# A nanobody against a bacterial RNA pseudouridylate synthase

The target is a bacterial RNA pseudouridylate synthase, an enzyme that converts uridine in RNA to pseudouridine.

Target sequence: MAYDKAYKVLAKQEGISNSKAKELIDKGLVRAQGKKVLIARGEIDINTKFSVKDVADVKVIFQDNDILAVNKPAFLTSDEIAKKYPKAIMLNRLDKETSGVMLFAKNEEFQKKAIKEFKSNNVYKEYVAIVDGKVIDEIEIDKPILTTKDRGQAKSKVDKKGKPAKTTVYPMFVEGNKSKVRVVIDTGRTHQIRVHLNYIGLPIIGDTIYGKPVANINRVLLHSKRTKIFDYDFEAVEPREFKVYDFN

The binder is a 125-residue nanobody, numbered sequentially rather than by an antibody scheme.

Starting sequence: EVQLVESGGGLVEAGGSLRLSCVASGLTSNIKVMAWFRQVPGQEREFVSHINRRDGYTYYADSVKGRFTISRDNAKNAMYLQMNELKPDDTAVYYCAAKEYLKSKGKGGDVKNFWGQGTQVTVSS

The predicted pose of the binder on its target:
Amino acid sequence: MAYDKAYKVLAKQEGISNSKAKELIDKGLVRAQGKKVLIARGEIDINTKFSVKDVADVKVIFQDNDILAVNKPAFLTSDEIAKKYPKAIMLNRLDKETSGVMLFAKNEEFQKKAIKEFKSNNVYKEYVAIVDGKVIDEIEIDKPILTTKDRGQAKSKVDKKGKPAKTTVYPMFVEGNKSKVRVVIDTGRTHQIRVHLNYIGLPIIGDTIYGKPVANINRVLLHSKRTKIFDYDFEAVEPREFKVYDFN
Amino acid sequence: EVQLVESGGGLVEAGGSLRLSCVASGLTSNIKVMAWFRQVPGQEREFVSHINRRDGYTYYADSVKGRFTISRDNAKNAMYLQMNELKPDDTAVYYCAAKEYLKSKGKGGDVKNFWGQGTQVTVSS
């Protein structure tokens, strides 16, 4: 049997650069024989067949001389998006697993103004989520969130020693024991919506860390749908994974 | 008793516009969402749009987003659907709905729908 490094075999199979193949493996997006390929430089049979998880492209929502708004796909980090726009300055972050509106300033003057709006809670931030449970009324979750690192991974929980965090949940749709909800946040603590929803017994579908994992659902069903700052009003199209349930 | 009466349907050419109206009576405080659905004979009802009664938040099906606008007039207990850039695929009976959100003992709650009689919209090519 002939062997070569996994990223080289993948690159040849997919017709992509070695650099891109290594990136896909490092992100956990590549499988062989149903198992995730963990080590890009690991030796593998040259005849290995890979499957690659489809990650949606970054879409530009709006751009002018001051601001760039994009629709971040799930499974790209905020830093990876920022590398695609090296002349722009990141204004906000989303979790790797979260999709939706992400903003960049295109100059330092606008950046300073925008940062002030974020710090003063003058930015409207709205998400859509699919949760396990029936949401029939508005729910306000005003609980501090403590974030710690364990082996380089951020982990968050509700804890009185944490930083202030407020999440408001609005009913939208109910189907069986599942709801699609609008979620508005005043703060942006690490994993805030995921942690808060789990705390009140409404775990997000597809969240394997804080929520309810479901077979055939391969992402956290949380999406930054709408962000308003100054006179701007940005909306990110919902990914097709949000159609997994027929809500009426 | 909740009653919903739709009007404003009709025949229009593709690319044209129509405005549907729904006048409601008997709404309770537990009716939190007003909605438009549509149905082609022999098919299931399809969600079109809804509006939250408390804060006016709107939500649209992908097939109509950017072309349809839901709005309300609280003084008249009325809801509207402005339909622009109409396509033959928009042909259906359009129903107004009122969604009542009720707390159930021990189960988290339930949602009950009230329906209007429907108004026909026909879009010719």

The site on the target includes a loop from Lys134 to Glu138, the stretch from Tyr170 to Val174, neighbouring strand residues such as Glu126 and Arg182, and part of the C-terminal region. Every target residue named here is numbered 126 or higher, and all lower numbers belong to the nanobody.

All structures and changes in binding come from computation, not experiment. Each variant is compared with the template, the best design up to that point.

## CDR1 and CDR3 near the Lys134–Glu138 loop

K32R, in CDR1, underperforms the starting design in silico. Like the lysine, Arg32 hydrogen-bonds to the backbone of target Ile136 and forms a salt bridge with Asp137. The differences lie elsewhere: nanobody Arg54 loses its salt bridge to Glu138, while Phe37 and Lys99 leave target Asn248 and, with Ala97, settle against Phe247. The bulkier guanidinium group may preserve the local chemistry only by disturbing the wider fit.

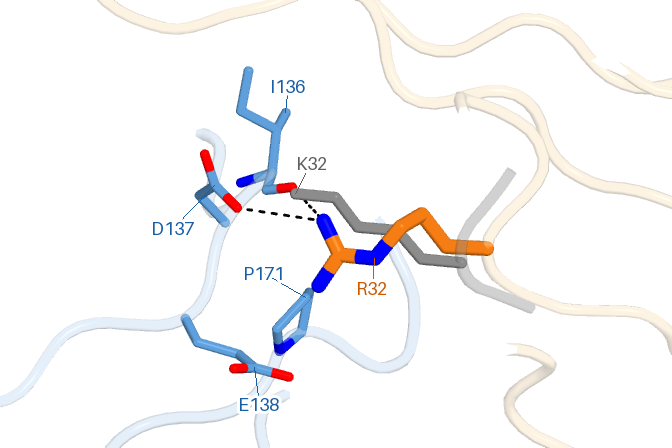
K32R beside target Ile136, Asp137, Glu138 and Pro171, with the old side chain gray, the new one orange and target residues blue. Each close-up shows one of several predicted models, with close polar atoms joined by dashes; the discussion ignores those that don't recur across predictions.

G109P, in CDR3, is predicted to bind far more weakly. Gly109 only grazes target Lys134 and Ile136, and proline makes no lasting contact. Nanobody Asp110 comes to rest against Lys134, but Lys32 loses its hydrogen bond to Ile136. Proline restricts the backbone and has no amide hydrogen, so it may prevent a loop shape that glycine allows.

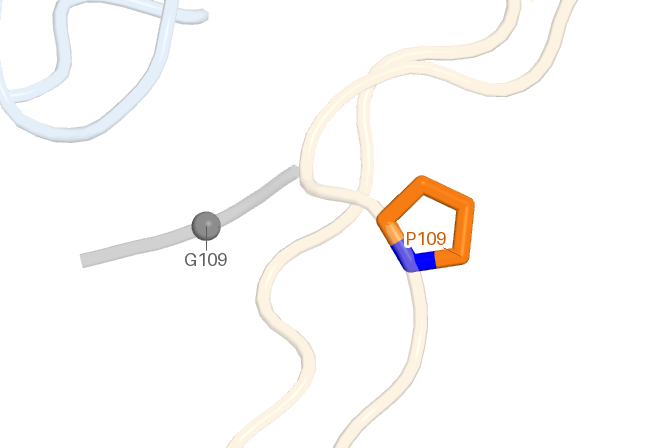
G109P, with the old binder laid onto the new pose and no target residue close enough to draw.

S104K, also in CDR3, outperforms the template in silico. Neither serine nor lysine touches the target consistently, so direct contacts do not explain the gain. An effect on loop shape or a longer-range attraction to the acidic target loop is possible. S104K is carried into the template.

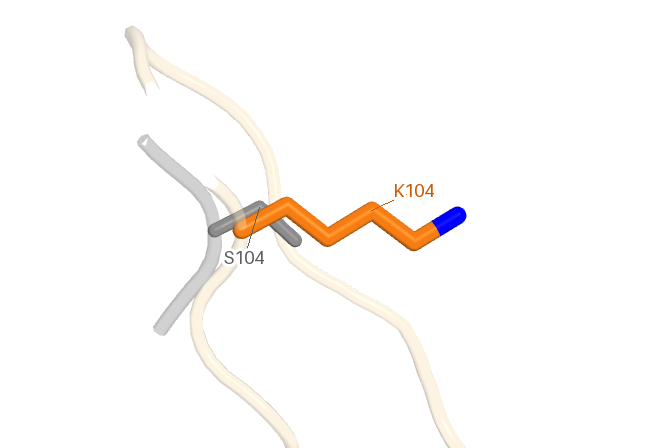
S104K, with no target residue near enough to be shown.

## CDR2 and CDR3 around Glu138, Lys134 and Arg182

With R54F, in CDR2, predicted binding falls sharply. Arg54 lies against target Glu138 and pairs with its charge, whereas phenylalanine finds no stable partner. Nanobody Tyr101 also loses its packing on Pro171. New contacts from Lys65 to target Glu235 and from Asp110 to Lys134 do not compensate, suggesting that a ring is a poor substitute for a cation beside this carboxylate.

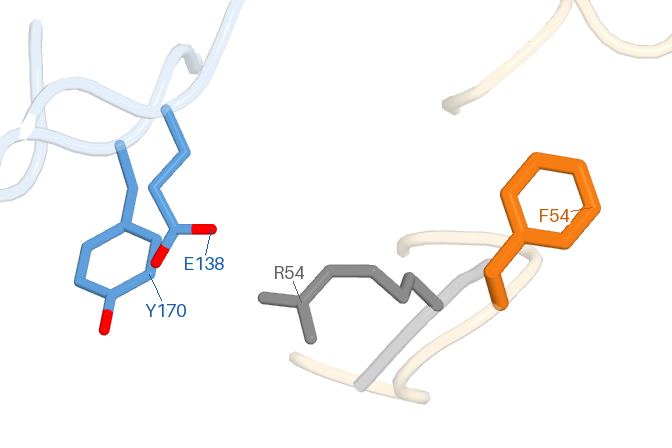
R54F with target Glu138 and Tyr170.

G109Y underperforms by a wide margin in silico. In the current template, the backbone of Gly109 hydrogen-bonds to target Lys134. Tyrosine trades that bond for packing on Ile136, and the nanobody shifts. Its Phe37 and Ala97 meet target Phe247 and its Phe47 meets Tyr245, while the Lys32 bond to Ile136 and the Phe37 and Lys99 contacts with Asn248 disappear. The ring seems to be accommodated only at the expense of the original pose.

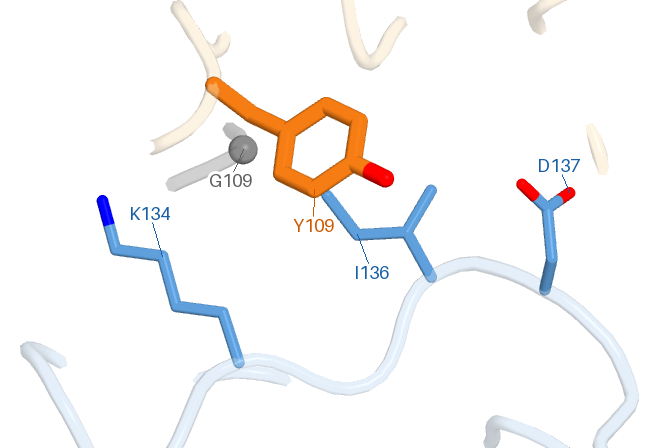
G109Y near target Lys134, Ile136 and Asp137.

For R54L, the prediction is much weaker binding. No reliable pose emerges, so leucine's contacts cannot be described. Like phenylalanine, it cannot replace the salt bridge to target Glu138. That both an aliphatic and an aromatic side chain fare badly points to a need for arginine's charge or reach.

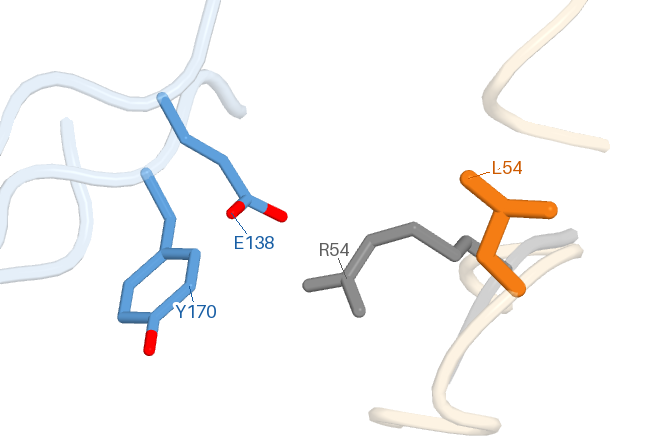
R54L alongside target Glu138 and Tyr170.

D55F, at the next CDR2 position, also falls far behind the template in silico. Asp55 forms a salt bridge with target Arg182, and the phenylalanine variant cannot be placed with confidence. The lost charge pair is a plausible cause, although the added bulk may contribute.

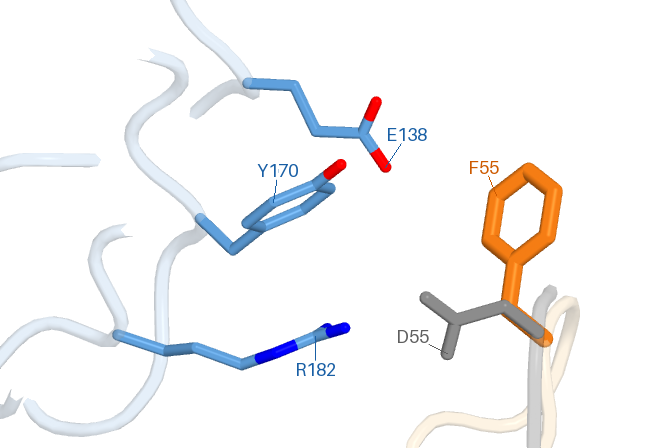
D55F laid onto the earlier design's pose, with target Glu138, Tyr170 and Arg182.

## CDR3 from Val174 to Asp137 and Asn248

V111W is predicted to weaken binding greatly. Both valine and tryptophan pack against target Val174, so the larger side chain gains no new partner. Meanwhile, nanobody Lys32 and Tyr101 lose their hydrogen bonds to the backbones of Ile136 and Met172. The indole probably needs more room than this spot offers and displaces nearby parts of the interface.

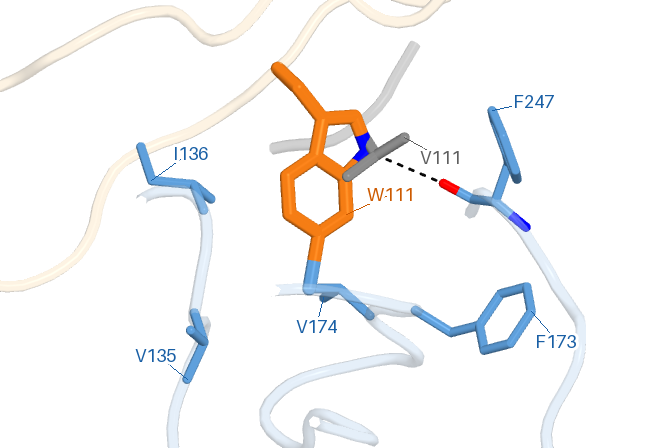
V111W among target Val135, Ile136, Phe173, Val174 and Phe247.

G109K strongly underperforms in silico. The backbone hydrogen bond to target Lys134 goes, and the new lysine makes no persistent contact. Nanobody Asp110 gains a salt bridge to Lys134, but Lys103 loses the one it makes with Asp137 in this template, and Lys32 again loses its bond to Ile136. Rigid, aromatic and charged replacements all cost that same Lys32 bond, which suggests that the loop depends on glycine's small size or backbone freedom.

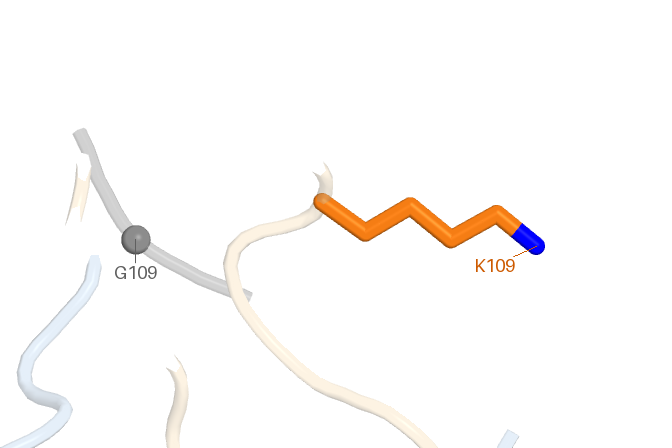
G109K, shown with the old binder laid onto the new pose, where no target residue is within drawing range.

K103S gives a large drop in predicted binding. Lys103 reaches target Asp137 to form a salt bridge, while the short, neutral serine merely brushes Ile136 and Asp137. A salt bridge between nanobody Asp110 and target Lys134 appears once more, yet does not offset the change. The acidic side of this loop seems to call for a long, positive side chain.

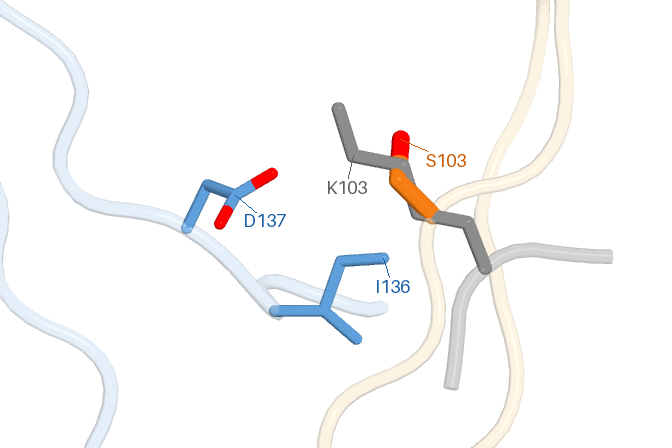
K103S next to target Ile136 and Asp137.

The K99Q variant is expected to bind much more weakly. Lys99 hydrogen-bonds to the backbone of Asn248, the last residue of the target chain. Glutamine instead packs on Phe173 and bonds to the backbone of Val174. Framework residue Asp62 gains contacts with target Lys225, Val237 and Glu238, but the Lys32 bond to Ile136 is lost, as is the packing of Phe37 on Asn248 and Tyr59 on Phe173. Lysine may hold the chain end in a way that the shorter, neutral amide cannot.

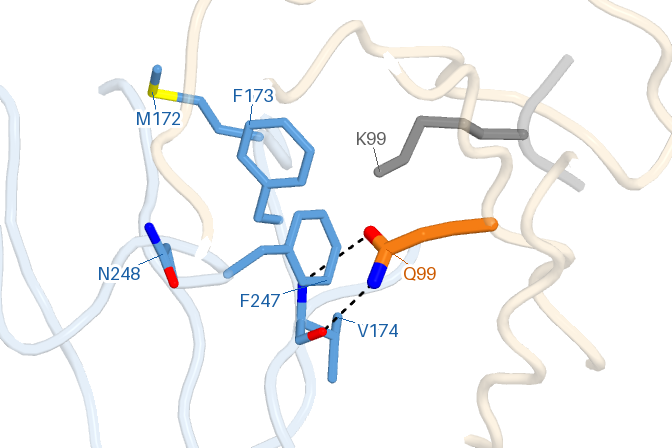
K99Q with target Met172, Phe173, Val174, Phe247 and Asn248.

## The Glu126 strand and the Ile136 surface

Y57P, in CDR2, does far worse than the template in silico. Tyr57 hydrogen-bonds to target Glu126 and packs against both Glu126 and Arg182. The proline variant has no dependable pose. Proline removes the ring and hydroxyl while also constraining the backbone, and these effects cannot be separated here.

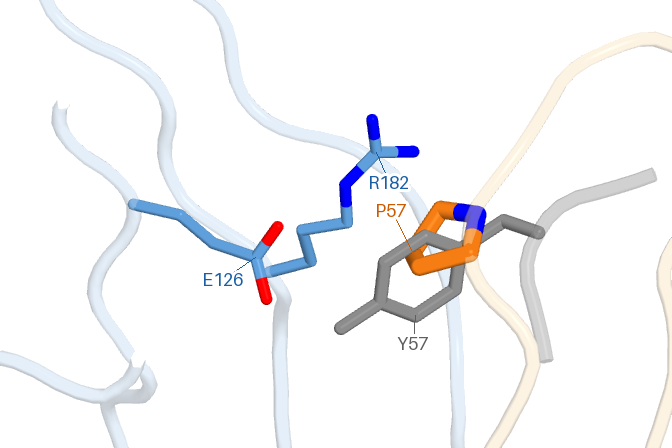
Y57P laid onto the earlier design's pose, beside target Glu126 and Arg182.

Y101F, in CDR3, is predicted to bind more tightly. Tyr101 packs on target Ile136 and Pro171 and hydrogen-bonds to the backbone of Met172. Phenylalanine keeps the packing and gives up the bond. In this largely nonpolar spot, the hydrogen bond may not repay the cost of stripping water from the hydroxyl. Y101F joins S104K in the template.

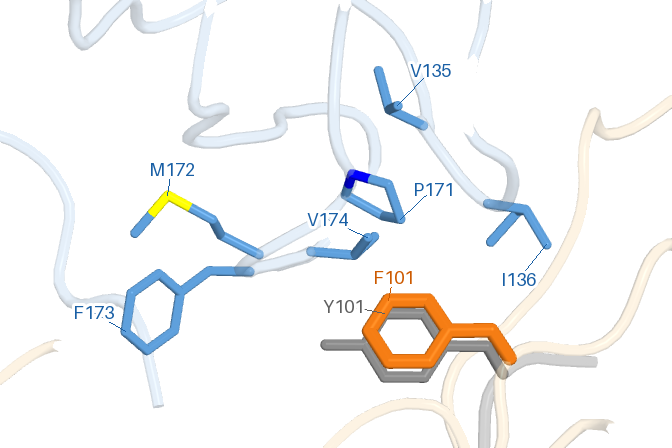
Y101F amid target Val135, Ile136, Pro171, Met172, Phe173 and Val174.

K107R leaves predicted binding essentially unchanged. Lys107, in CDR3, only skims target Lys134, and arginine has no regular contact. An exchange that preserves charge at the edge of the interface plausibly matters little. The template keeps its lysine.

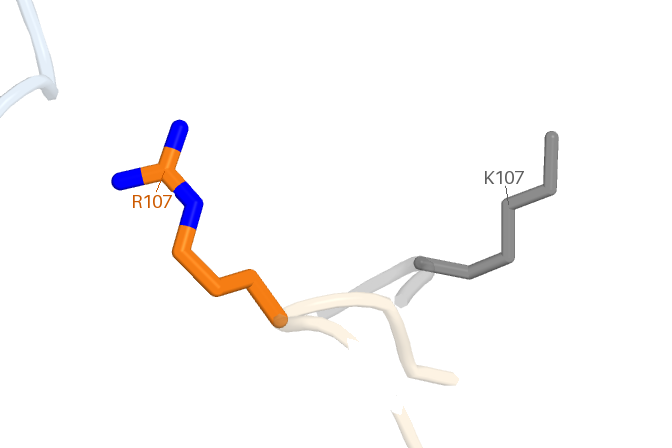
K107R, with the old binder laid onto the new pose and no target residue close enough to appear.

K32N underperforms heavily in silico. Asparagine keeps neither the hydrogen bond to the target's Ile136 backbone nor the salt bridge to Asp137, and new packing of nanobody Lys103 on Ile136 does not make up for them. Together with the milder setback of K32R, this suggests that the position needs reach and positive charge, with lysine's slimmer tip fitting best.

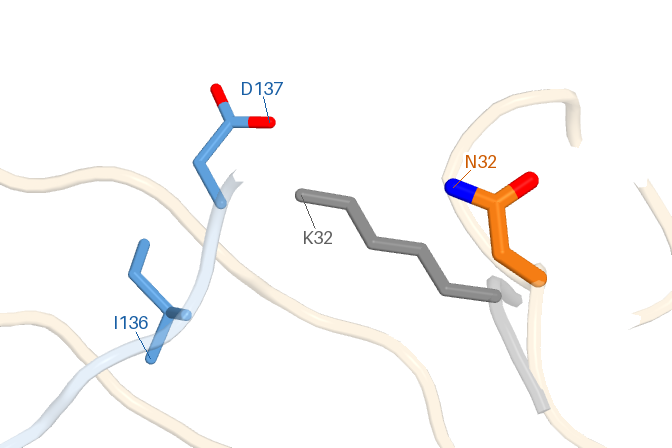
K32N facing target Ile136 and Asp137.

## The complex and what the target favors

The best design overall is Y101F/S104K. It outperforms the starting nanobody in silico, and its interface is modelled with confidence.

Final sequence: EVQLVESGGGLVEAGGSLRLSCVASGLTSNIKVMAWFRQVPGQEREFVSHINRRDGYTYYADSVKGRFTISRDNAKNAMYLQMNELKPDDTAVYYCAAKEFLKKKGKGGDVKNFWGQGTQVTVSS

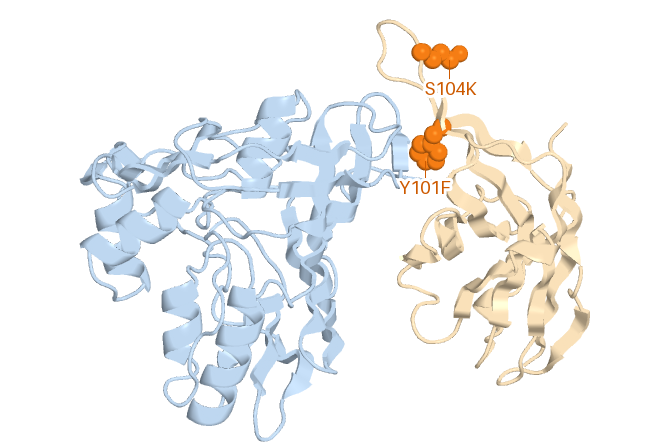
The whole final complex, with the target pale blue, the binder pale orange and the side chains changed by Y101F/S104K as orange spheres.

The predictions favor matched charges around a nonpolar patch. The target's Asp137 is best met by lysines at nanobody positions 32 and 103, Glu138 by arginine at 54, and Arg182 by aspartate at 55. Lys99 is favored for the backbone of target Asn248, and Tyr57 for Glu126 and Arg182. On the nonpolar patch, phenylalanine at 101 suits target Ile136 and Pro171, and a compact valine at 111 suits Val174. Glycine is preferred at 109, where the backbone meets target Lys134. Lysine is favored over serine at 104 despite having no steady contact, while 107 accepts lysine or arginine.

Nanobody Phe47, His50 and Tyr59 cover the target's Met172–Phe173 surface, Phe37 rests on Asn248, and Asp62 and Lys65 pair with Lys243 and Glu235. These positions are not varied, so their preferences remain open.

The predictions argue against neutralizing the paired charges, adding bulk at 109 or 111, and placing proline at 57 or 109. New contacts are a poor guide when they displace existing ones, especially the hydrogen bond from nanobody Lys32 to the target's Ile136 backbone, which many of the variants with the weakest predicted binding lose.